Biochemist: The target is PaaD, a thioesterase of phenylacetic acid degradation from Nitriliruptoria, and the binder is a nanobody.

The target sequence is: MDTPPPIESRPTFPDDLADVRADLHELFVATPMYATMGISLDRWGPGWAQLSMAPTAATGNLAGSVHGGAAFTLADAAFEVACNSWGRLAVALETTCHYHRPLEIGRVARADGWEVSRGGRTATYRLQVTDDDGTVLISYLALAYRTSRYHVDVDRLPEGWG

The starting nanobody is: EVQLLESGGGEVQPGGSLRLSCAASGFTVSDSVTSWYRQAPGKQREWVSVISREGVISYAESVKGRFTISRDNAKNTLYLQMSSLRAEDTAVYYCAKRDIEGGIIYKKYWGQGTLVTVKP

This is the structural model for those sequences.
């Protein structure tokens, strides 16, 4: 599944978990790497995230294009939000990043990440990075390890959540 | 004993300014991730702003450009400077700290809140 699901079909937090969502949002937007790279968290929910970045000249590679590491960082940030969005601490086990076209300095790139499958200890995510025209710049597949640790008090989460 | 005490709330006209203070004890503000939240009557609590240990600052879109979070390490105090206030900013404002070094479970500590009323 390499096409993002429609936004209206994606999971949302129920009203009684709005305070959990607010706490997780604060966690995500305080991430130092996002400030370093100029990454914005645009929208997110359980198992998914949309982030954006307008790369600066400081991210240039040897040829004057946006460095592949900067592009990777945008995709990985979307993965980070998506896999931690349930409130359970998740870490990367494996990622695959395919660079189809370079990002352009000063032009907004948008990362969209969504969950493909979630088990007890692992979950799989797909991500795309696109330009303003919807051209796919990066395809990204990731496997997350779901630890036994939580970003919030687990007693605030209903049974079967996440 | 972690404690957070907000002050500086009050009534203000639209377009006015207020500075909220959050006096902290039991921890050092510069060693923690600290934040402001607000809750309007009948609504859910919403995040307003955060400053990380490293000084990374972020704002909710609804307040960006109008509110400024800061801290004074000598006074161990977190601030929220609010300007260009609007009726929709009326809420009880809370400061909070989260514990990211105390274990594997995220824990948040809250102040009691201070009321900000922007007249219609």
């Amino acid at each position: 599944m390499d096409t993002p699901p429609p936004i209206e079909s994606r999971p949302t937090f129920p009203d009684d978990l709005a305070d959990v969502r607010a706490d997780l949002h604060e966690l995500f937007v305080a991430t130092p790497m996002y400030a370093t790279m100029g990454i914005s968290l645009d929208r997110w929910g359980p198992g998914w995230a949309q982030l954006s970045m307008a790369p600066t000249a400081a991210t240039g590679n040897l040829a004057g294009s946006v460095h592949g590491g900067a592009a990777f960082t945008l995709a990985d940030a979307a993965f980070e939000v998506a896999c931690n969005s349930w409130g359970r601490l998740a870490v990367a086990l494996e990622t695959t990043c395919h660079y189809h076209r370079p990002l352009e300095i000063g032009r907004v790139a948008r990362a969209d990440g969504w969950e493909v499958s979630r088990g007890g200890r692992t979950a799989t995510y797909r991500l795309q990075v696109t330009d303003d025209d919807g051209t796919v710049l990066i395809s990204y597949l990731a496997l997350a390890y779901r630890t036994s640790r939580y970003h919030v008090d687990v007693d605030r989460l209903p049974e079967g959540w996440g | 004993e972690v404690q957070l005490l907000e002050s500086g709330g009050g009534e203000v006209q639209p377009g006015g300014s207020l500075r909220l203070s959050c006096a902290a004890s039991g921890f050092t503000v510069s060693d923690s991730v600290t934040s402001w939240y607000r809750q309007a009557p009948g609504k859910q609590r919403e995040w307003v702003s955060v400053i990380s240990r490293e000084g990374v600052i972020s704002y909710a879109e609804s307040v960006k450009g109008r509110f400024t979070i800061s801290r004074d390490n000598a006074k161990n105090t977190l601030y929220l400077q609010m300007s260009s206030l609007r009726a929709e900013d009326t809420a009880v404002y809370y400061c909070a700290k989260r514990d990211i070094e105390g274990g594997i479970i995220y824990k948040k500590y809250w102040g009691q809140g201070t009321l900000v009323t922007v007249k219609p």

Where do they meet?

Structural biologist: Mainly along a helical stretch of the target from Ala22 to Ala30, where acidic Asp23 and Glu26 lie among His25, Leu27 and Val29. The site extends to Ala35 and to a loop around His151. Numbering is sequential along each chain and follows no antibody scheme. The structures, and every verdict on whether an edit helps, hurts or maintains binding, are computed rather than measured.

Biochemist: The starting nanobody is our template, then. What comes of changing its glutamate 54 to alanine?

Structural biologist: Glu54, in CDR2, only grazes target Pro32. With alanine the modelled interface improves greatly, and this candidate becomes the template. Ala54 lightly brushes target Pro32 and Ala35, and the pose shifts. The binder's framework residues Tyr37 and Trp47 gain hydrogen bonds to target Glu26, and Trp47 trades packing against target Val29 for Ala22. Binder Val50 and Val56 lose their packing against target Ala30 and Pro32, respectively. The benefit probably comes from this reseating, perhaps helped by removing a negative charge from the binder of an acidic site.

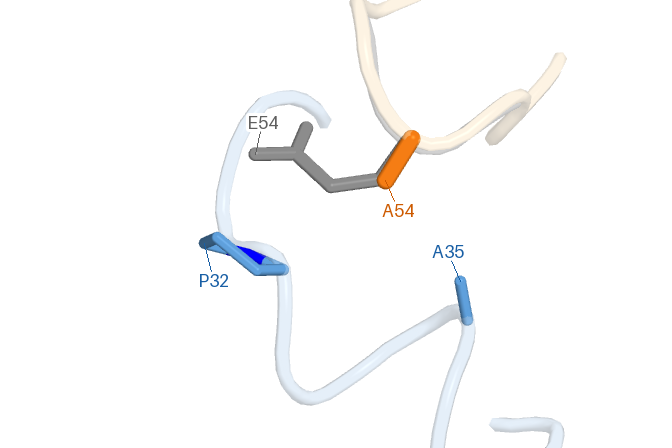
Glutamate 54 to alanine near target Pro32 and Ala35, with the old binder laid onto the new pose, the old side chain gray, the new one orange and target residues blue. Throughout, dashed lines are the polar contacts of just the one model drawn; the text counts only contacts that most of the models share.

Biochemist: What about glycine 103 to glutamate, in CDR3?

Structural biologist: The backbone of Gly103 hydrogen-bonds to target His151. The edit is computed to be strongly unfavorable, so the template stays. No reliable pose emerges, which leaves the cause uncertain. Glycine allows backbone angles and close approaches that other residues resist, and the loop may need that freedom.

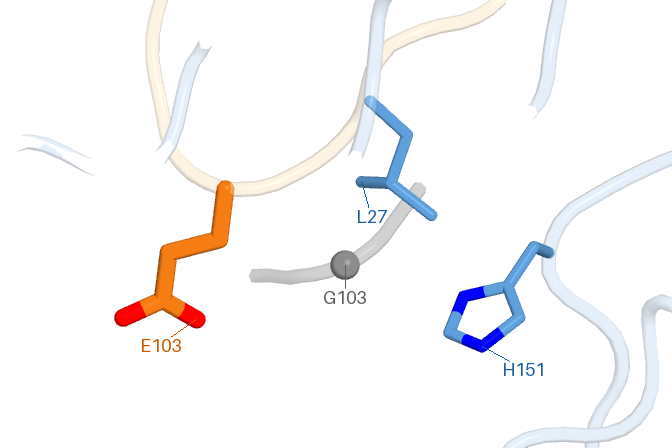
Glycine 103 to glutamate, overlaid on the template's pose beside target Leu27 and His151.

Biochemist: And serine 58 to asparagine, in CDR2?

Structural biologist: Ser58 rests against target His25 and hydrogen-bonds to it. This candidate is far inferior by the score, and its placement is uncertain. Asparagine can form hydrogen bonds too, but its longer amide may not reproduce the geometry of a small hydroxyl.

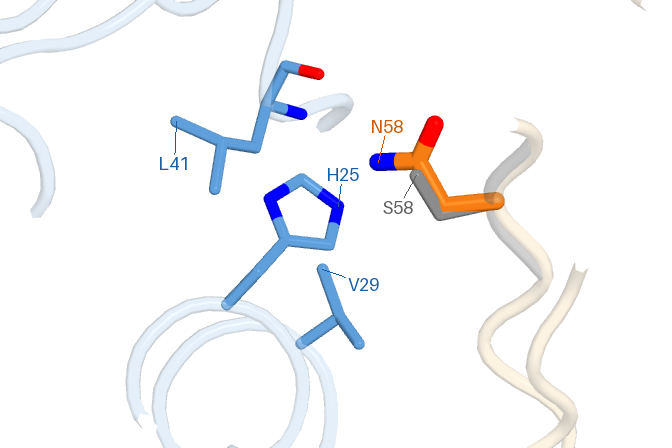
Serine 58 to asparagine in the template's pose, with target His25, Val29 and Leu41.

Biochemist: How does valine 33 to leucine fare?

Structural biologist: Val33, in CDR1, makes only glancing contact with target Glu26 and Ala30. Predicted affinity is essentially unchanged, and the template keeps valine. Leu33 does pack against target Glu26 and Leu27 in a shifted pose, and binder Gln44 gains a hydrogen bond to the backbone of target Asp15. Among other exchanges, however, binder Trp47 loses its hydrogen bond to Glu26, and binder Ser52 comes away from target Ala30. The gains and losses seem to cancel.

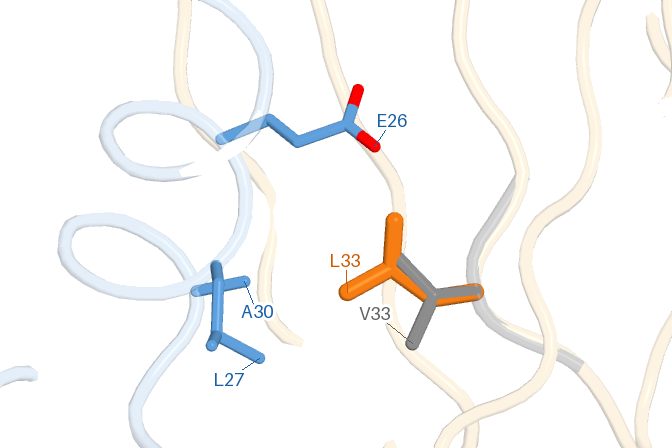
Valine 33 to leucine near target Glu26, Leu27 and Ala30, with the old binder laid onto the new pose.

Biochemist: Also in CDR1, what does serine 35 to phenylalanine do?

Structural biologist: Ser35 hydrogen-bonds to target Glu26. The edit is expected to reduce affinity sharply. The complex cannot be modelled with confidence, plausibly because a bulky ring crowds the carboxylate while offering it no hydrogen bond.

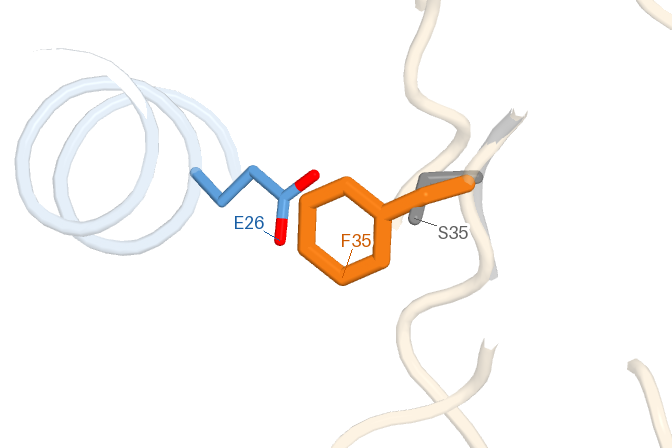
Serine 35 to phenylalanine, superposed on the template's pose at target Glu26.

Biochemist: What happens with valine 56 to asparagine?

Structural biologist: In the template, this CDR2 valine lies against target Val29, Tyr34 and Ala35. The edit is computed to be favorable and joins Ala54 in the template. Asn56 still packs against Val29 and Ala35, and adds hydrogen bonds to the target backbone at Val29, Thr31 and Ala35. Binder Ser58 also picks up contact with Val29. Where a helix gives way to a loop, backbone groups often lack partners, and an amide that both donates and accepts hydrogen bonds probably suits them.

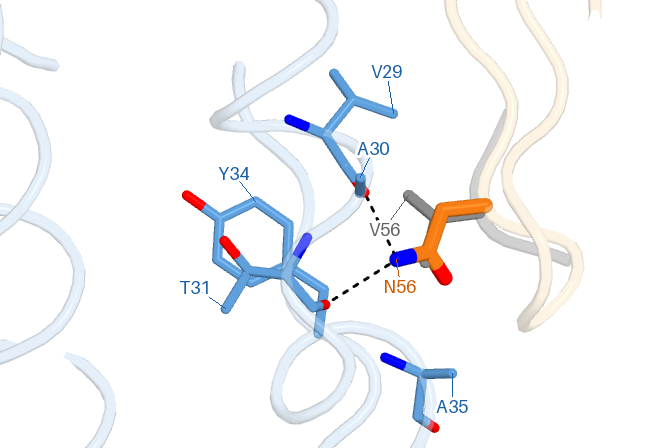
Valine 56 to asparagine among target Val29, Ala30, Thr31, Tyr34 and Ala35.

Biochemist: On that template, how about serine 35 to arginine?

Structural biologist: Ser35 still has its hydrogen bond to target Glu26. The modelled interface deteriorates severely, with no dependable pose. Arginine complements glutamate in charge, but I suspect there is too little room for such a long side chain.

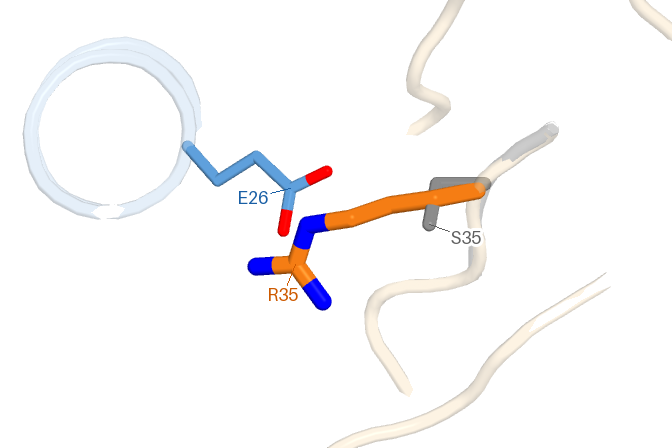
Serine 35 to arginine beside target Glu26, shown in the template's pose.

Biochemist: And arginine 98 to tyrosine, in CDR3?

Structural biologist: Arg98 packs against target Asp23 and forms salt bridges with it and Glu26. The candidate is inferior by the score, so arginine stays. Tyr98 touches both acids and hydrogen-bonds to Asp23. Binder Tyr37 gains packing with target Ala22, but binder Trp47 loses its packing with Ala22 and Glu26, and binder Ile105 with target Leu24. A neutral hydroxyl appears to be an incomplete substitute for a positive charge.

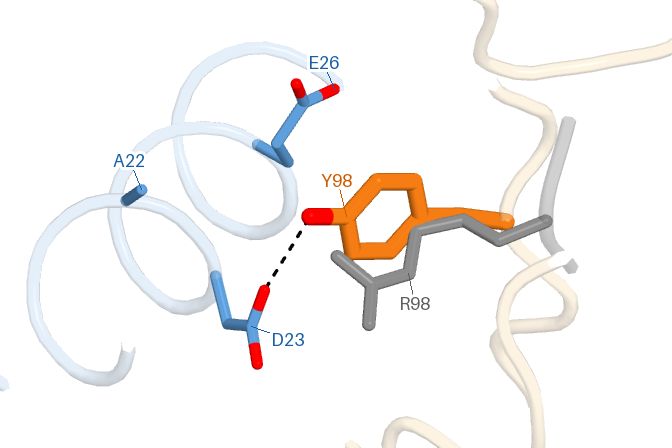
Arginine 98 to tyrosine, with target Ala22, Asp23 and Glu26.

Biochemist: What is the prediction for serine 58 to alanine?

Structural biologist: Ser58 now touches target Val29 as well as His25, its hydrogen-bond partner. Alanine is computed to be very unfavorable, and no trustworthy pose results. Since the edit only removes the hydroxyl, crowding is unlikely, and the bond to His25 probably matters.

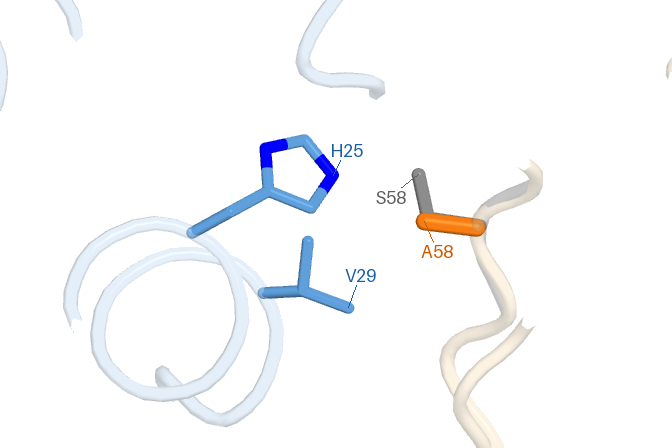
Serine 58 to alanine, laid onto the template's pose near target His25 and Val29.

Biochemist: How does glycine 103 to leucine compare with the template?

Structural biologist: Gly103 holds target His151 through a backbone hydrogen bond. Leucine is expected to reduce affinity greatly, and the binding arrangement is unresolved. With charged and hydrophobic replacements faring alike, the difficulty may be having a side chain here at all.

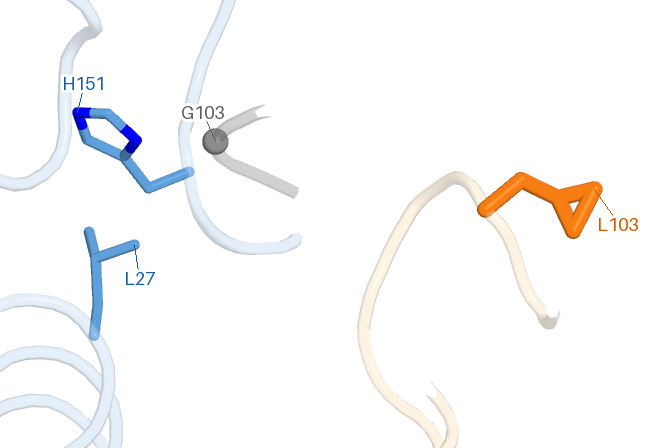
Glycine 103 to leucine in the template's pose, next to target Leu27 and His151.

Biochemist: What of serine 35 to aspartate?

Structural biologist: This again replaces the hydroxyl bonded to target Glu26. By the score the candidate is far inferior, and it has no convincing pose. Aspartate is fairly small, but it normally cannot donate that hydrogen bond, and its charge would probably repel the glutamate.

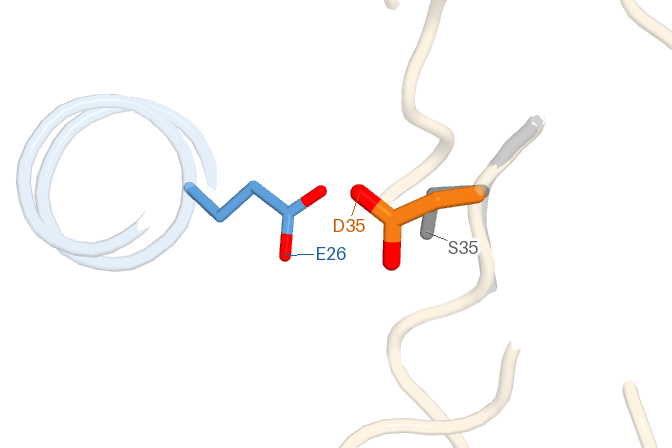
Serine 35 to aspartate, overlaid on the template's pose with target Glu26.

Biochemist: And serine 52 to aspartate, in CDR2?

Structural biologist: Ser52 sits against target Ala30. The modelled interface deteriorates markedly, leaving no reliable contacts to inspect. A carboxylate pressed against this end of the helix might shed water without finding a compensating partner, or simply be too large.

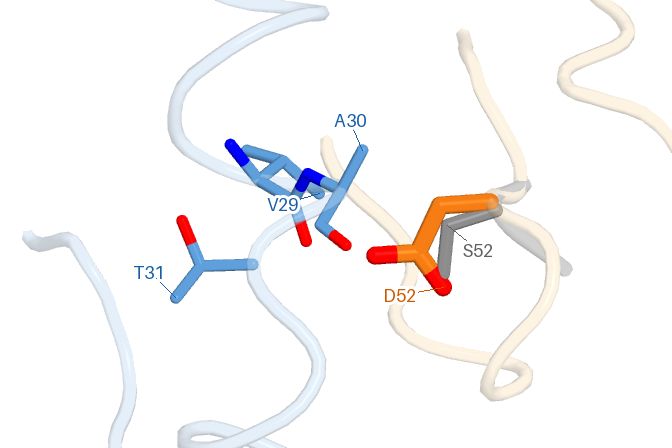
Serine 52 to aspartate in the template's pose, near target Val29, Ala30 and Thr31.

Biochemist: What does serine 58 to threonine give?

Structural biologist: The serine bonds to target His25 and nestles against it and Val29. Threonine is computed to be highly unfavorable, and the nanobody cannot be placed confidently. Keeping a hydroxyl is evidently not enough, as the added methyl may clash or turn it away from the histidine.

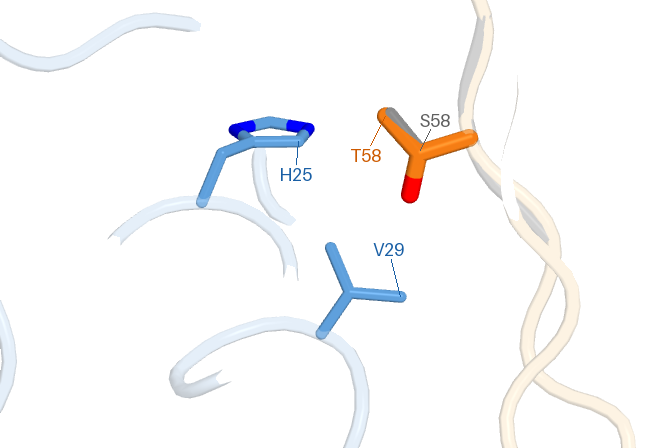
Serine 58 to threonine, superposed on the template's pose by target His25 and Val29.

Biochemist: And serine 58 to isoleucine?

Structural biologist: The same contacts with target His25 and Val29 are involved. This edit is expected to reduce affinity substantially, again without a credible pose. Taken together, the replacements suggest that the position needs both serine's hydroxyl and its compact shape.

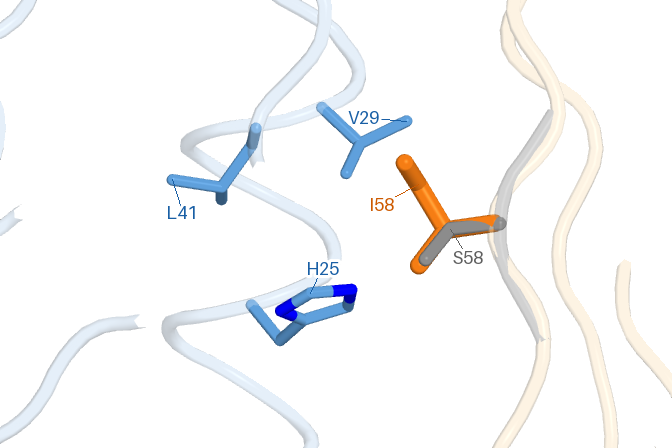
Serine 58 to isoleucine, with target His25, Val29 and Leu41 in the template's pose.

Biochemist: How does arginine 98 to phenylalanine turn out?

Structural biologist: Arg98 pairs its charge with target Asp23 and Glu26. The candidate is far inferior to the template by the score. Phe98 packs against both acids but makes no polar bond. Binder Tyr37 gains packing with Glu26, while binder Ile105 loses its packing with target Leu24, Leu27 and His151. The order of arginine, then tyrosine, then phenylalanine fits a preference for salt bridges over a neutral hydrogen bond, and for either over packing alone.

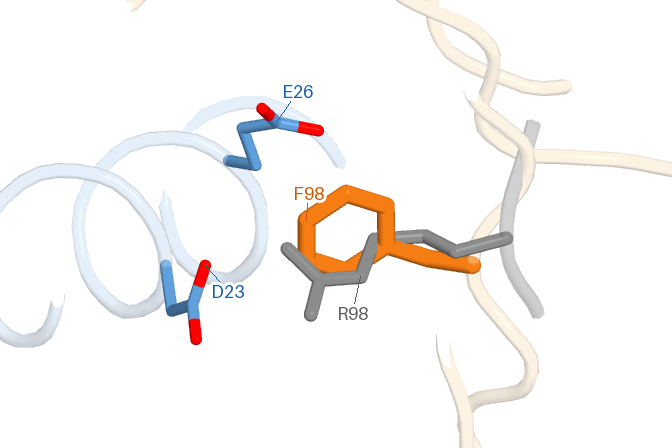
Arginine 98 to phenylalanine beside target Asp23 and Glu26.

Biochemist: What about serine 52 to valine?

Structural biologist: Ser52's contact is with target Ala30. Valine is computed to be strongly unfavorable and yields no secure pose. The contacts do not explain this, though both valine and aspartate are larger than serine, so space may be tight.

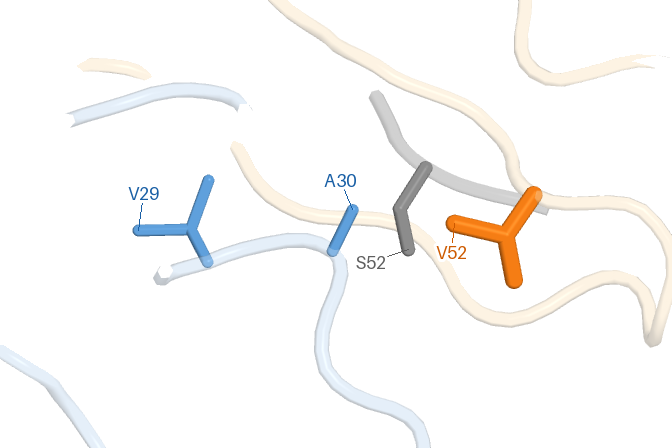
Serine 52 to valine, with target Val29 and Ala30.

Biochemist: In CDR3, what follows from lysine 108 to tyrosine?

Structural biologist: Lys108 forms a salt bridge with target Asp23. The modelled interface deteriorates badly, and the binder's position becomes uncertain. As at binder position 98, losing a positive charge opposite the acidic helix is a likely cause, although the ring's bulk could contribute.

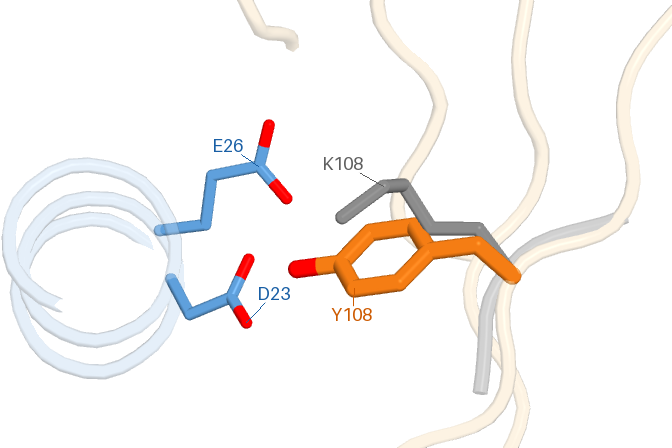
Lysine 108 to tyrosine, laid onto the template's pose near target Asp23 and Glu26.

Biochemist: And valine 50 to asparagine, in CDR2?

Structural biologist: Val50 lies against target Glu26 and Val29. The edit is expected to reduce affinity steeply, and no well-defined complex emerges. The same substitution finds backbone partners at binder position 56, but here it may bury an unsatisfied amide where a nonpolar side chain fits.

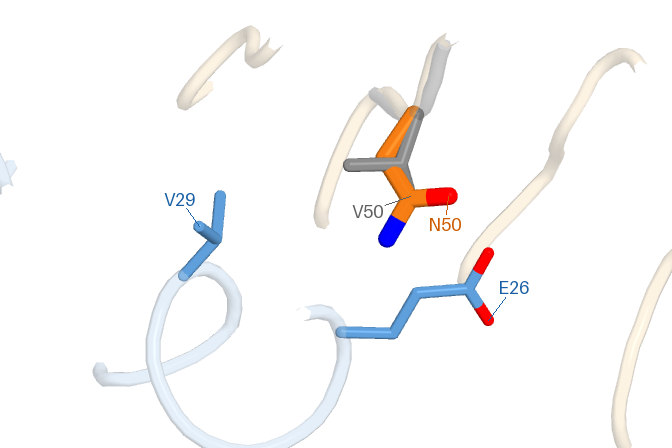
Valine 50 to asparagine in the template's pose, against target Glu26 and Val29.

Biochemist: Which design comes out best overall?

Structural biologist: The one carrying glutamate 54 to alanine and valine 56 to asparagine. It is far superior to the starting nanobody by the score, and its interface is predicted with confidence.

Its sequence is: EVQLLESGGGEVQPGGSLRLSCAASGFTVSDSVTSWYRQAPGKQREWVSVISRAGNISYAESVKGRFTISRDNAKNTLYLQMSSLRAEDTAVYYCAKRDIEGGIIYKKYWGQGTLVTVKP

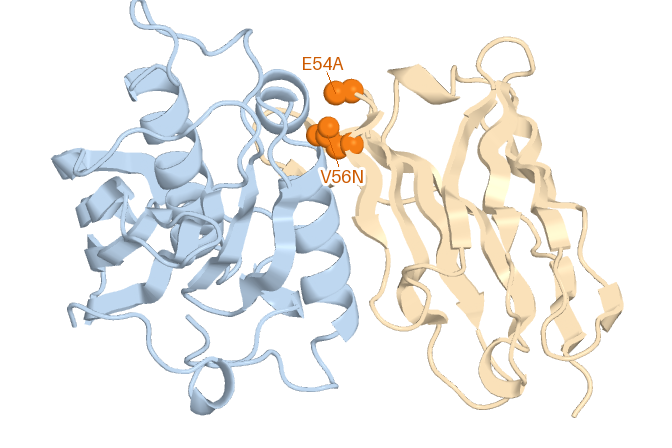
The whole final complex, with the target pale blue, the binder pale orange and the side chains that differ from the start as orange spheres.

Biochemist: So what does this target want from a binder?

Structural biologist: The predictions favor positive charge facing target Asp23 and Glu26, supplied by binder Arg98 and Lys108, and small hydroxyls at binder Ser35 and Ser58 to bond with target Glu26 and His25, respectively. Binder Trp47, Val50, Ile100 and Ile105 provide packing along the helix, while the backbones of Gly103 and Ile105 hold target His151. In CDR2, the models prefer serine at 52, alanine over glutamate at 54, and an amide at 56 that reaches the target backbone.

They argue against aromatic rings in place of the positive charges, a side chain at binder position 103, a polar amide at 50, and the replacements tried for the contacting serines, even one as mild as threonine at 58. Extra packing alone, as with leucine at 33, need not bring any predicted gain.